Biochemist: The target is a DUF4248 domain-containing protein from Bacteroides, possibly a single domain of it: MNERKIAQEGYVINGFKPFSQLAMEYFPGNPGIDLSRKRMRERIDEDLALAAKLSALGYTSHTTYLSPKMQEIIVLYLGPPYIVVPHIYLTLFDEKKL

The starting design is an antibody Fv: VH: QVQLQESGPGLVKPSETLSLTCTVSGFSISKQDLHWVRQAPGKGLEWLGVIINIDITAYNTPFTSRLTISVDTSKNQFSLKLSSVTAADTAVYYCARSHMQAFDHWGQGTLVTVSS VL: EIVLTQSPDFQSVTPKEKVTITCRASQSRIMNLHWYQQKPDQSPKLLIKHTSTLHSGIPSRFSGSGSGTDFTLTINSLEAEDAATYYCQQESKSRWTFGQGTKLEIK

A model of the two together, with the target as the first chain:
């Protein structure tokens, strides 16, 4: 069950990630990367507990690369930006969530 | 061992200020997210507010005009003041600590009754 | 403001049965959900954090799952001591909110 195992494992953190990449994952519908970054920084700033935790790890408004631990904190607070689901589940069981 | 313990008067008259103190042991209060949560008799849990890193406060919307959360770091304590109380403020009051959004430690709770 | 709505409000259950409690969020933005058990005259106890992570010391018969707006707490083989009220909880934008609670009684 490789597809189910991949969906079960979900979002993968692998090394440092550009902030802009993470921002586009959480806010993908924007006309440009600048707006995705702006929205991601606003989302972090709106959650005072999240912002404080990231700041303790060295995050600032100038941070352009996120450590694996920063990514872990973000995903724990916000949930993963996407999950991997098998294609067959989307067509058979949950048409209401589209 | 991490422990939180509420203290304060169990009876408060209407229109007065409800004051409670939470004494914390087993960790320093200074880098924590510390909360007040209440539960009216027979009702569910209601979040009141938080103090983050002894400095930043956030209060649940219905309480923004009446609620103050403060810290005394020398005593490892944080406190709640709720002004202008009515019978609707009768509840068990809990102090709690959150870590990564979840409340991982709770005080035992203290009943405060608002009555003439 | 995210409202959490639990279902059912109340359930009478038989030991050894599988019990499922649901929690629905009013908004589908990505978030994590946490579950608590509260017995009469006791403080709440954390059971599940971050949707599916079992808190330290909690029996493995408890599990959590969900995403988006729909979250579940499952008790795989109910025991008599599981009679309690269960609450879901989330945090977003510095606001902590609880579901209204689900009371389980053992038959």
């Amino acid at each position: 069950m490789n597809e189910r195992k991949i969906a079960q494992e979900g979002y993968v953190i692998n090394g440092f990630k550009p902030f802009s990449q993470l921002a586009m994952e959480y806010f993908p519908g924007n006309p440009g990367i600048d707006l995705s970054r702006k929205r991601m920084r606003e989302r972090i700033d709106e959650d005072l507990a999240l912002a404080a935790k990231l700041s303790a790890l060295g995050y600032t408004s100038h941070t352009t690369y996120l450590s694996p631990k920063m990514q872990e904190i973000i995903v724990l607070y916000l949930g993963p930006p996407y999950i991997v689901v098998p294609h067959i589940y989307l067509t058979l069981f949950d048409e209401k969530k589209l | 061992q991490v422990q939180l313990q509420e203290s304060g008067p169990g009876l408060v008259k209407p229109s007065e200020t409800l004051s409670l103190t939470c004494t914390v042991s087993g960790f320093s209060i200074s880098k924590q997210d510390l909360h007040w949560v209440r539960q009216a008799p027979g009702k569910g849990l209601e979040w009141l507010g938080v103090i983050i890193n002894i400095d930043i406060t956030a209060y649940n919307t219905p309480f923004t005009s009446r609620l103050t959360i403060s810290v005394d770091t020398s005593k490892n304590q944080f406190s709640l003041k709720l002004s202008s109380v009515t019978a609707a403020d009768t509840a068990v009051y809990y102090c709690a600590r959150s870590h990564m959004q979840a409340f991982d430690h709770w005080g035992q709770g203290t009943l405060v009754t608002v009555s003439s | 403001e995210i409202v959490l709505t639990q279902s059912p409000d109340f359930q009478s259950v038989t030991p050894k049965e599988k019990v499922t409690i649901t929690c629905r969020a009013s908004q589908s933005r990505i978030m994590n959900l946490h579950w608590y058990q509260q017995k009469p005259d006791q403080s709440p106890k954390l059971l599940i954090k971050h949707t599916s992570t079992l808190h330290s010391g909690i029996p493995s018969r408890f599990s959590g799952s969900g995403s988006g707006t729909d979250f579940t707490l499952t008790i795989n083989s109910l025991e008599a001591e599981d009679a309690a009220t269960y609450y879901c909880q989330q945090e977003s934008k510095s606001r902590w909110t609880f579901g209204q609670g689900t009371k389980l009684e053992i038959k």

How does it sit?

Structural biologist: Every structure and binding effect here is a computed prediction, with nothing measured. Numbering is sequential along each chain, with H: for heavy, L: for light and no prefix for the target.

H:I52 covers L48 and A49, while H:M100 lies against K53, I73 and Y77. H:Q101, L:M31 and L:N32 hydrogen-bond to the backbone from L76 to L78, and light CDR3 meets the charged patch of R43, E46 and D47. This design is our incumbent until a variant outranks it.

Biochemist: What happens with L:M31D and L:S94T?

Structural biologist: The calculation strongly disfavors them. Originally L:M31 bonds backbone to backbone with L78, and L:S94 bonds to the backbone of L48. The variant cannot be placed reliably, so its contacts offer no explanation.

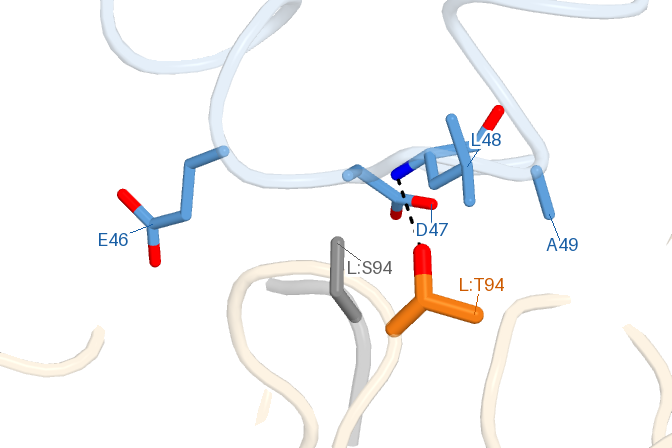
L:S94T near L48, with the old side chain gray, the new one orange and target residues blue. Each close-up shows one of several predicted models, with close polar atoms joined by dashes; the text counts only contacts that most of the models share.

Biochemist: And L:R29K with L:N32L?

Structural biologist: That pair is disfavored. Neither residue at L:29 makes steady contact. Leucine at L:32 touches L76 but lacks the amide that bonds to its backbone, a plausible cost. The bonds from L:M31 to L78 and L:S92 to R43 also disappear.

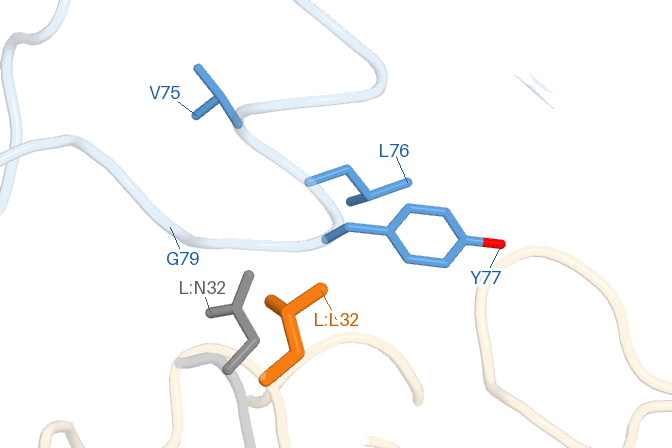
L:N32L beside V75, L76 and Y77.

Biochemist: How about H:I52E and L:E91R?

Structural biologist: They are heavily disfavored, with no dependable pose. Arginine might seem a better neighbor for D47 than glutamate, but the other replacement puts a charge against nonpolar L48 and A49. Their effects cannot be separated.

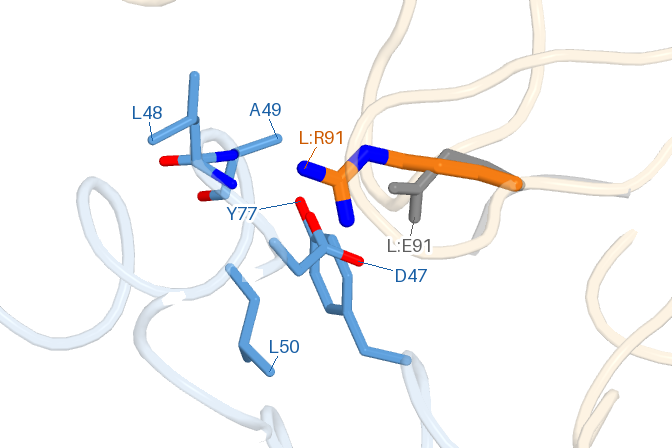
L:E91R near D47, overlaid on the incumbent's pose.

Biochemist: What about H:H99E with H:Q101I?

Structural biologist: The calculation favors this variant, which becomes the incumbent. H:H99 only grazes K53, and glutamate there has no steady partner. H:I101 stays against Y77 without glutamine's hydrogen bond. Elsewhere, L:N32 gains a bond to the V75 backbone, and L:R29 takes over the E46 salt bridge from L:K93, though it approaches the like-charged R43. These mixed changes give no clear cause.

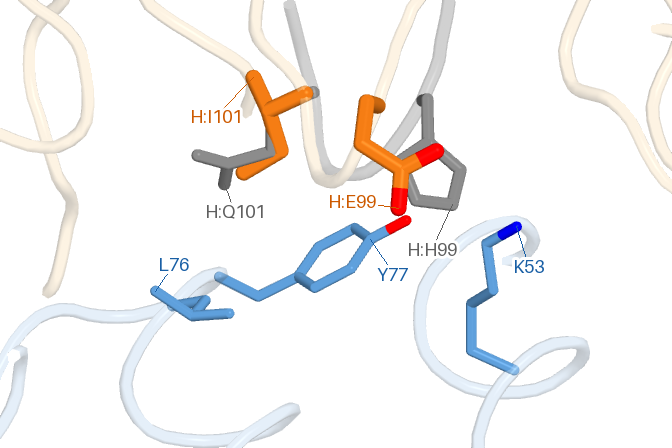
H:Q101I and H:H99E with K53, L76 and Y77.

Biochemist: What does H:M100R do alone?

Structural biologist: It is strongly disfavored. Methionine nestles among K53, I73, L76 and Y77, whereas arginine keeps only L76, and L:M31 loses its bond to L78. A positive charge probably suits this largely hydrophobic patch poorly, especially beside a lysine.

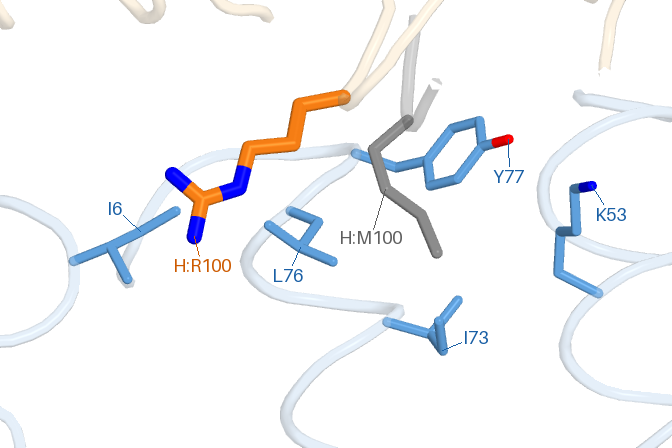
H:M100R among K53, I73, L76 and Y77.

Biochemist: Suppose we combine H:I56T, L:S92G and L:S94E?

Structural biologist: The combination is sharply disfavored, and its placement is uncertain. In the incumbent, H:I56 touches L48, L:S94 bonds to that residue's backbone, and L:S92 skims R43. More polar surroundings for L48, or a loop loosened by glycine, could be responsible.

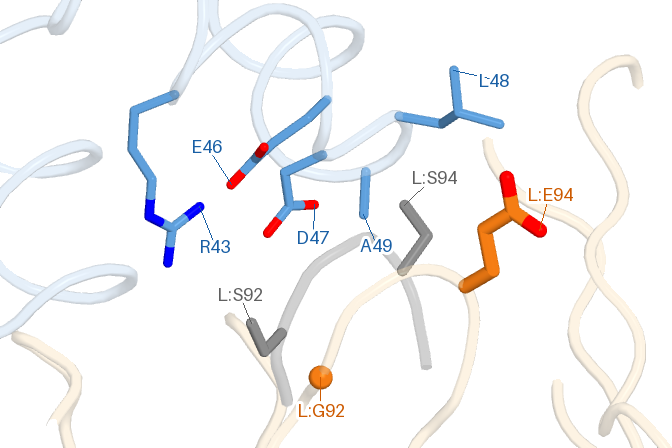
L:S94E and L:S92G near R43 and L48, overlaid on the incumbent's pose.

Biochemist: And H:D33W with L:M31Y?

Structural biologist: They are disfavored by a wide margin, without a trustworthy pose. The incumbent's H:D33 forms a salt bridge with K53, which tryptophan cannot make. Tyrosine could in principle keep the backbone bond to L78, but either ring may be hard to accommodate.

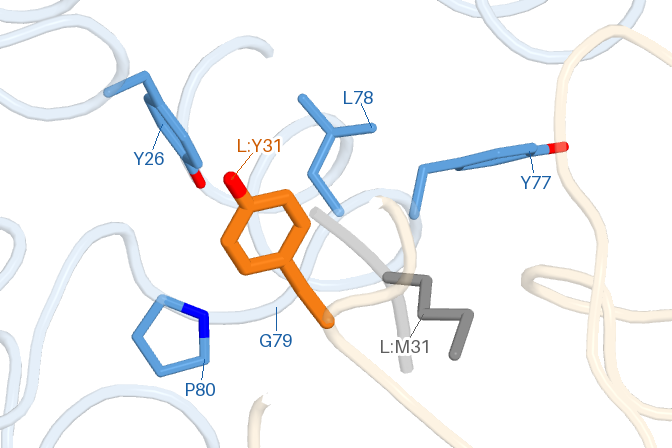
L:M31Y near Y26 and L78, overlaid on the incumbent's pose.

Biochemist: How does L:I30H fare?

Structural biologist: It is favored and carried forward. Isoleucine lies against Y26, F27 and L78. Histidine keeps those neighbors, reaches Y82 and hydrogen-bonds to the Y26 backbone. A flat ring with polar nitrogens seems well suited to an aromatic patch with accessible backbone. L:R29 also no longer sits close to R43.

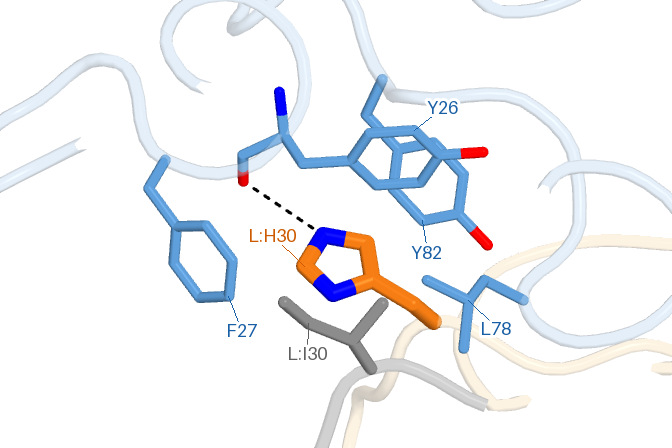
L:I30H with Y26, F27, L78 and Y82.

Biochemist: What of H:I101N, L:H30I and L:M31K together?

Structural biologist: The calculation strongly disfavors them. The pose shifts, and although H:N101 bonds to D47, both light-chain positions lose steady contact and H:M100 leaves K53 and I73. The new polar contact apparently cannot offset those losses.

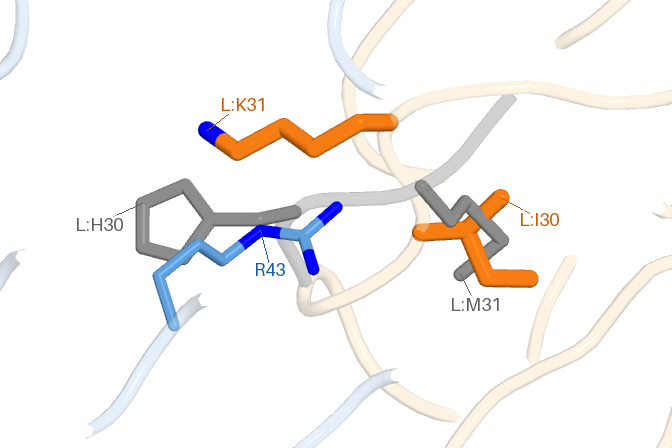
L:H30I and L:M31K near R43, with the old binder overlaid on the new pose.

Biochemist: And H:D33S with H:I52L?

Structural biologist: That variant is heavily disfavored. Leucine keeps A49 and adds L48, but serine gives up the K53 salt bridge, and L:H30 slips from F27 and Y82. The missing charge is the likelier cause, though it is not isolated.

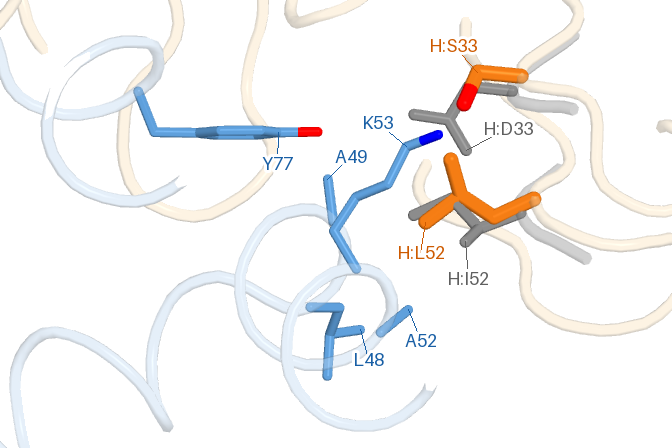
H:I52L and H:D33S with L48, A49 and K53.

Biochemist: What comes of H:D33N with L:E91H?

Structural biologist: Those replacements are strongly disfavored, leaving no reliable pose. Histidine should ease repulsion from D47, while asparagine keeps aspartate's shape without its charge. That suggests the charge facing K53 matters, although histidine may bring its own problem.

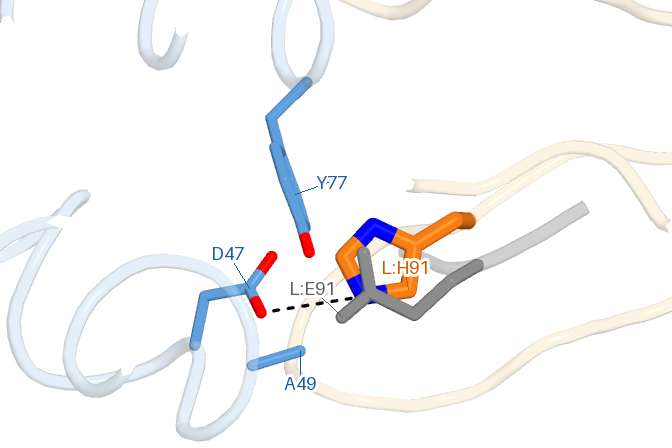
L:E91H near D47, A49 and Y77.

Biochemist: How about H:D33V, H:I52Y and L:M31V?

Structural biologist: The set is sharply disfavored and cannot be positioned with confidence. It removes the acid facing K53, adds bulk beside A49 and introduces branching next to the backbone that bonds to L78. Any of these could contribute.

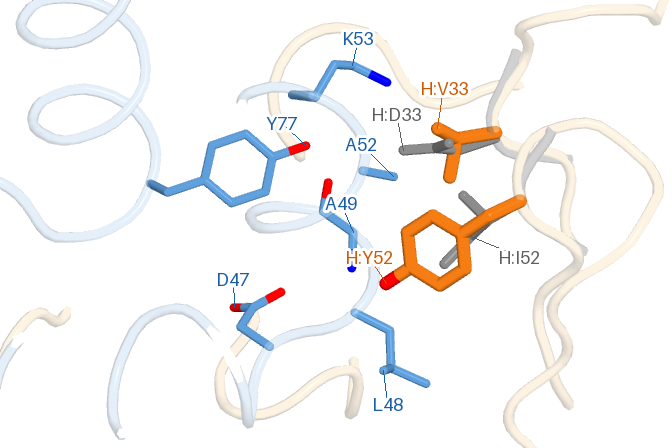
H:I52Y and H:D33V near A49 and K53, overlaid on the incumbent's pose.

Biochemist: And L:H50E with L:K93Y?

Structural biologist: The calculation disfavors them greatly. Glutamate retains the L76 contact, while tyrosine keeps E46, adds R43 and makes a backbone hydrogen bond with D47. L:H30 loses Y82, but the contacts do not explain so large a drop.

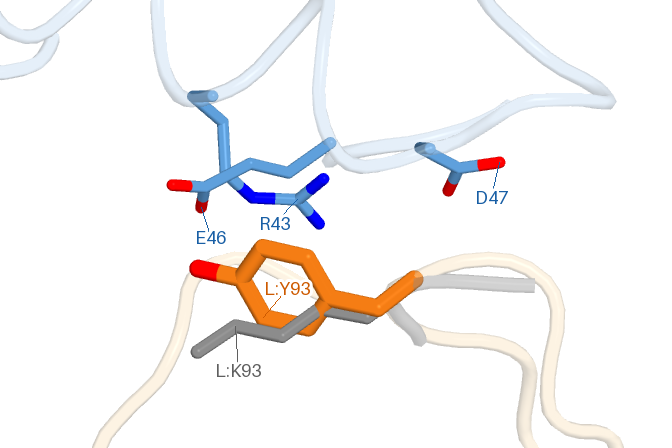
L:K93Y beside R43, E46 and D47.

Biochemist: What if H:I101Q restores the glutamine?

Structural biologist: It is neither favored nor disfavored, so the incumbent keeps isoleucine. Both residues rest against Y77, and regaining the bond to its backbone brings no clear benefit. This hints that H:H99E drives the earlier paired gain, although the background now differs.

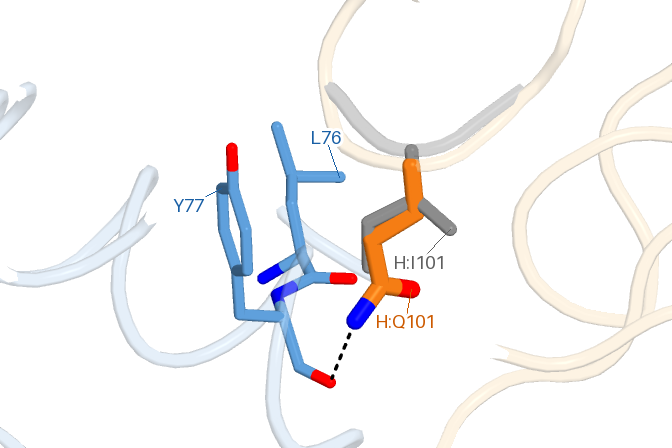
H:I101Q beside L76 and Y77.

Biochemist: How do H:D33P and L:R29Y fare?

Structural biologist: They are heavily disfavored, and no convincing pose emerges. L:R29 only brushes Y82 in the incumbent, whereas H:D33 pairs with K53. Proline removes that charge and may distort the loop, making it the likelier cause, though tyrosine cannot be excluded.

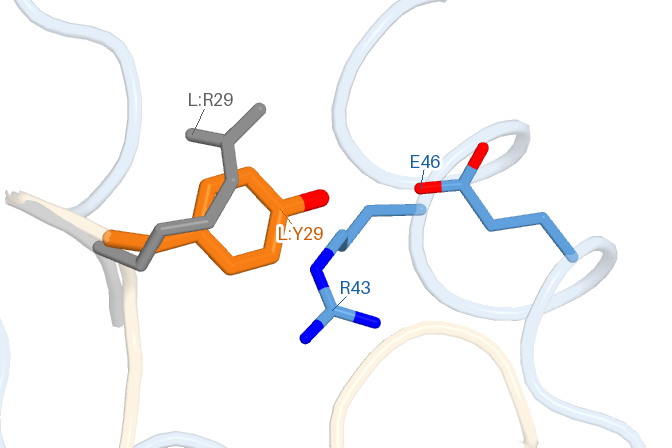
L:R29Y near R43 and E46, overlaid on the incumbent's pose.

Biochemist: And H:I101Q together with H:S98D and L:R95D?

Structural biologist: This variant is favored, and all three replacements enter the incumbent. Glutamine again bonds to the Y77 backbone, while H:98 and L:95 have no steady target contact before or after. L:K93 gains contact with R43 and a backbone bond with D47, and L:S94 bonds to the E46 backbone, though some packing elsewhere is lost. Since glutamine alone changes little, one or both aspartates may help indirectly, through loop shape or overall charge.

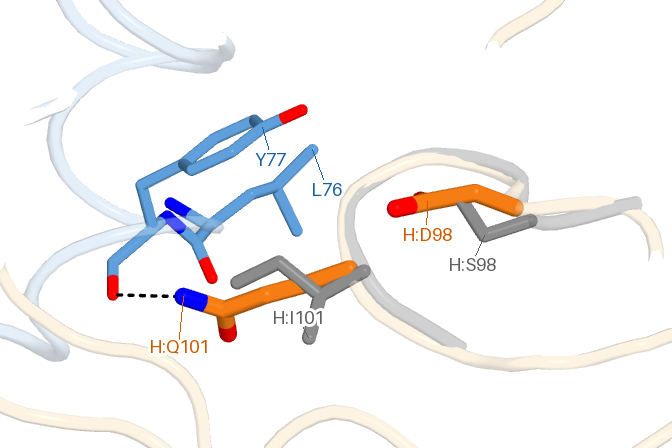
H:I101Q and H:S98D with L76 and Y77.

Biochemist: What about H:M100F, L:N32D and L:S92I?

Structural biologist: The calculation strongly disfavors them, and the pose moves. Phenylalanine touches L76 and Y77 but loses K53 and I73. L:D32 trades the bonds to the V75 and L76 backbone for a salt bridge with R43 and contact with L78. Serine at L:92 skims R43 and D47, while isoleucine has no steady partner. H:Q101 and L:H30 also lose hydrogen bonds, so the disrupted network probably outweighs the new salt bridge.

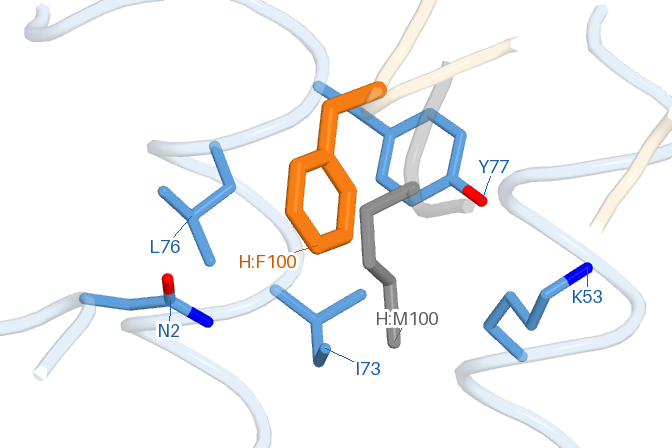
H:M100F near K53, I73, L76 and Y77.

Biochemist: Which design ranks highest overall?

Structural biologist: The incumbent, which differs from the start by H:S98D, H:H99E, L:I30H and L:R95D: VH: QVQLQESGPGLVKPSETLSLTCTVSGFSISKQDLHWVRQAPGKGLEWLGVIINIDITAYNTPFTSRLTISVDTSKNQFSLKLSSVTAADTAVYYCARDEMQAFDHWGQGTLVTVSS VL: EIVLTQSPDFQSVTPKEKVTITCRASQSRHMNLHWYQQKPDQSPKLLIKHTSTLHSGIPSRFSGSGSGTDFTLTINSLEAEDAATYYCQQESKSDWTFGQGTKLEIK

The calculation favors it far above the start, and its interface is predicted with confidence.

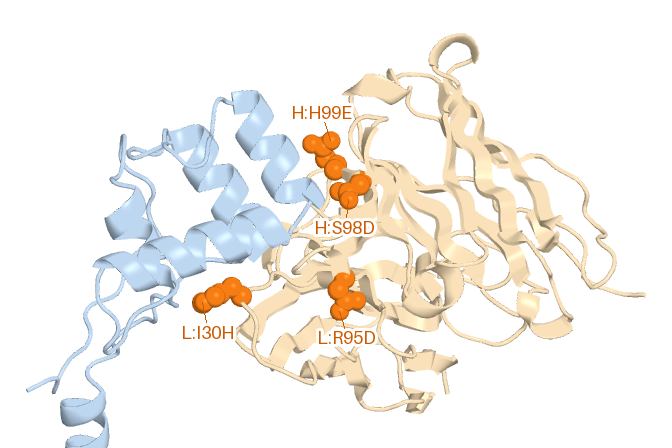
The final complex, with the target pale blue, the binder pale orange and side chains that differ from the start as orange spheres.

Biochemist: So what does this target want from a binder?

Structural biologist: The clearest predicted preferences, from single replacements, are histidine over isoleucine at L:30, offering a ring and a hydrogen bond beside Y26, and nonpolar methionine over arginine at H:100, against I73 and L76. The predictions also favor an acid at H:33 facing K53. Every variant lacking it falls far behind, although each carries other replacements too.

Favored designs keep hydrophobic H:I52 over A49 and hold the target's backbone through L:M31, the amide of L:N32 and the small, polar L:S94, with L:K93 beside E46. H:101 accepts glutamine or isoleucine against Y77. Acids at H:98, H:99 and L:95 accompany gains without steady contacts, so their individual roles remain uncertain.

The predictions argue against putting charge on the hydrophobic patches, removing the partner of K53, or trading bonds to the target's backbone for a new salt bridge.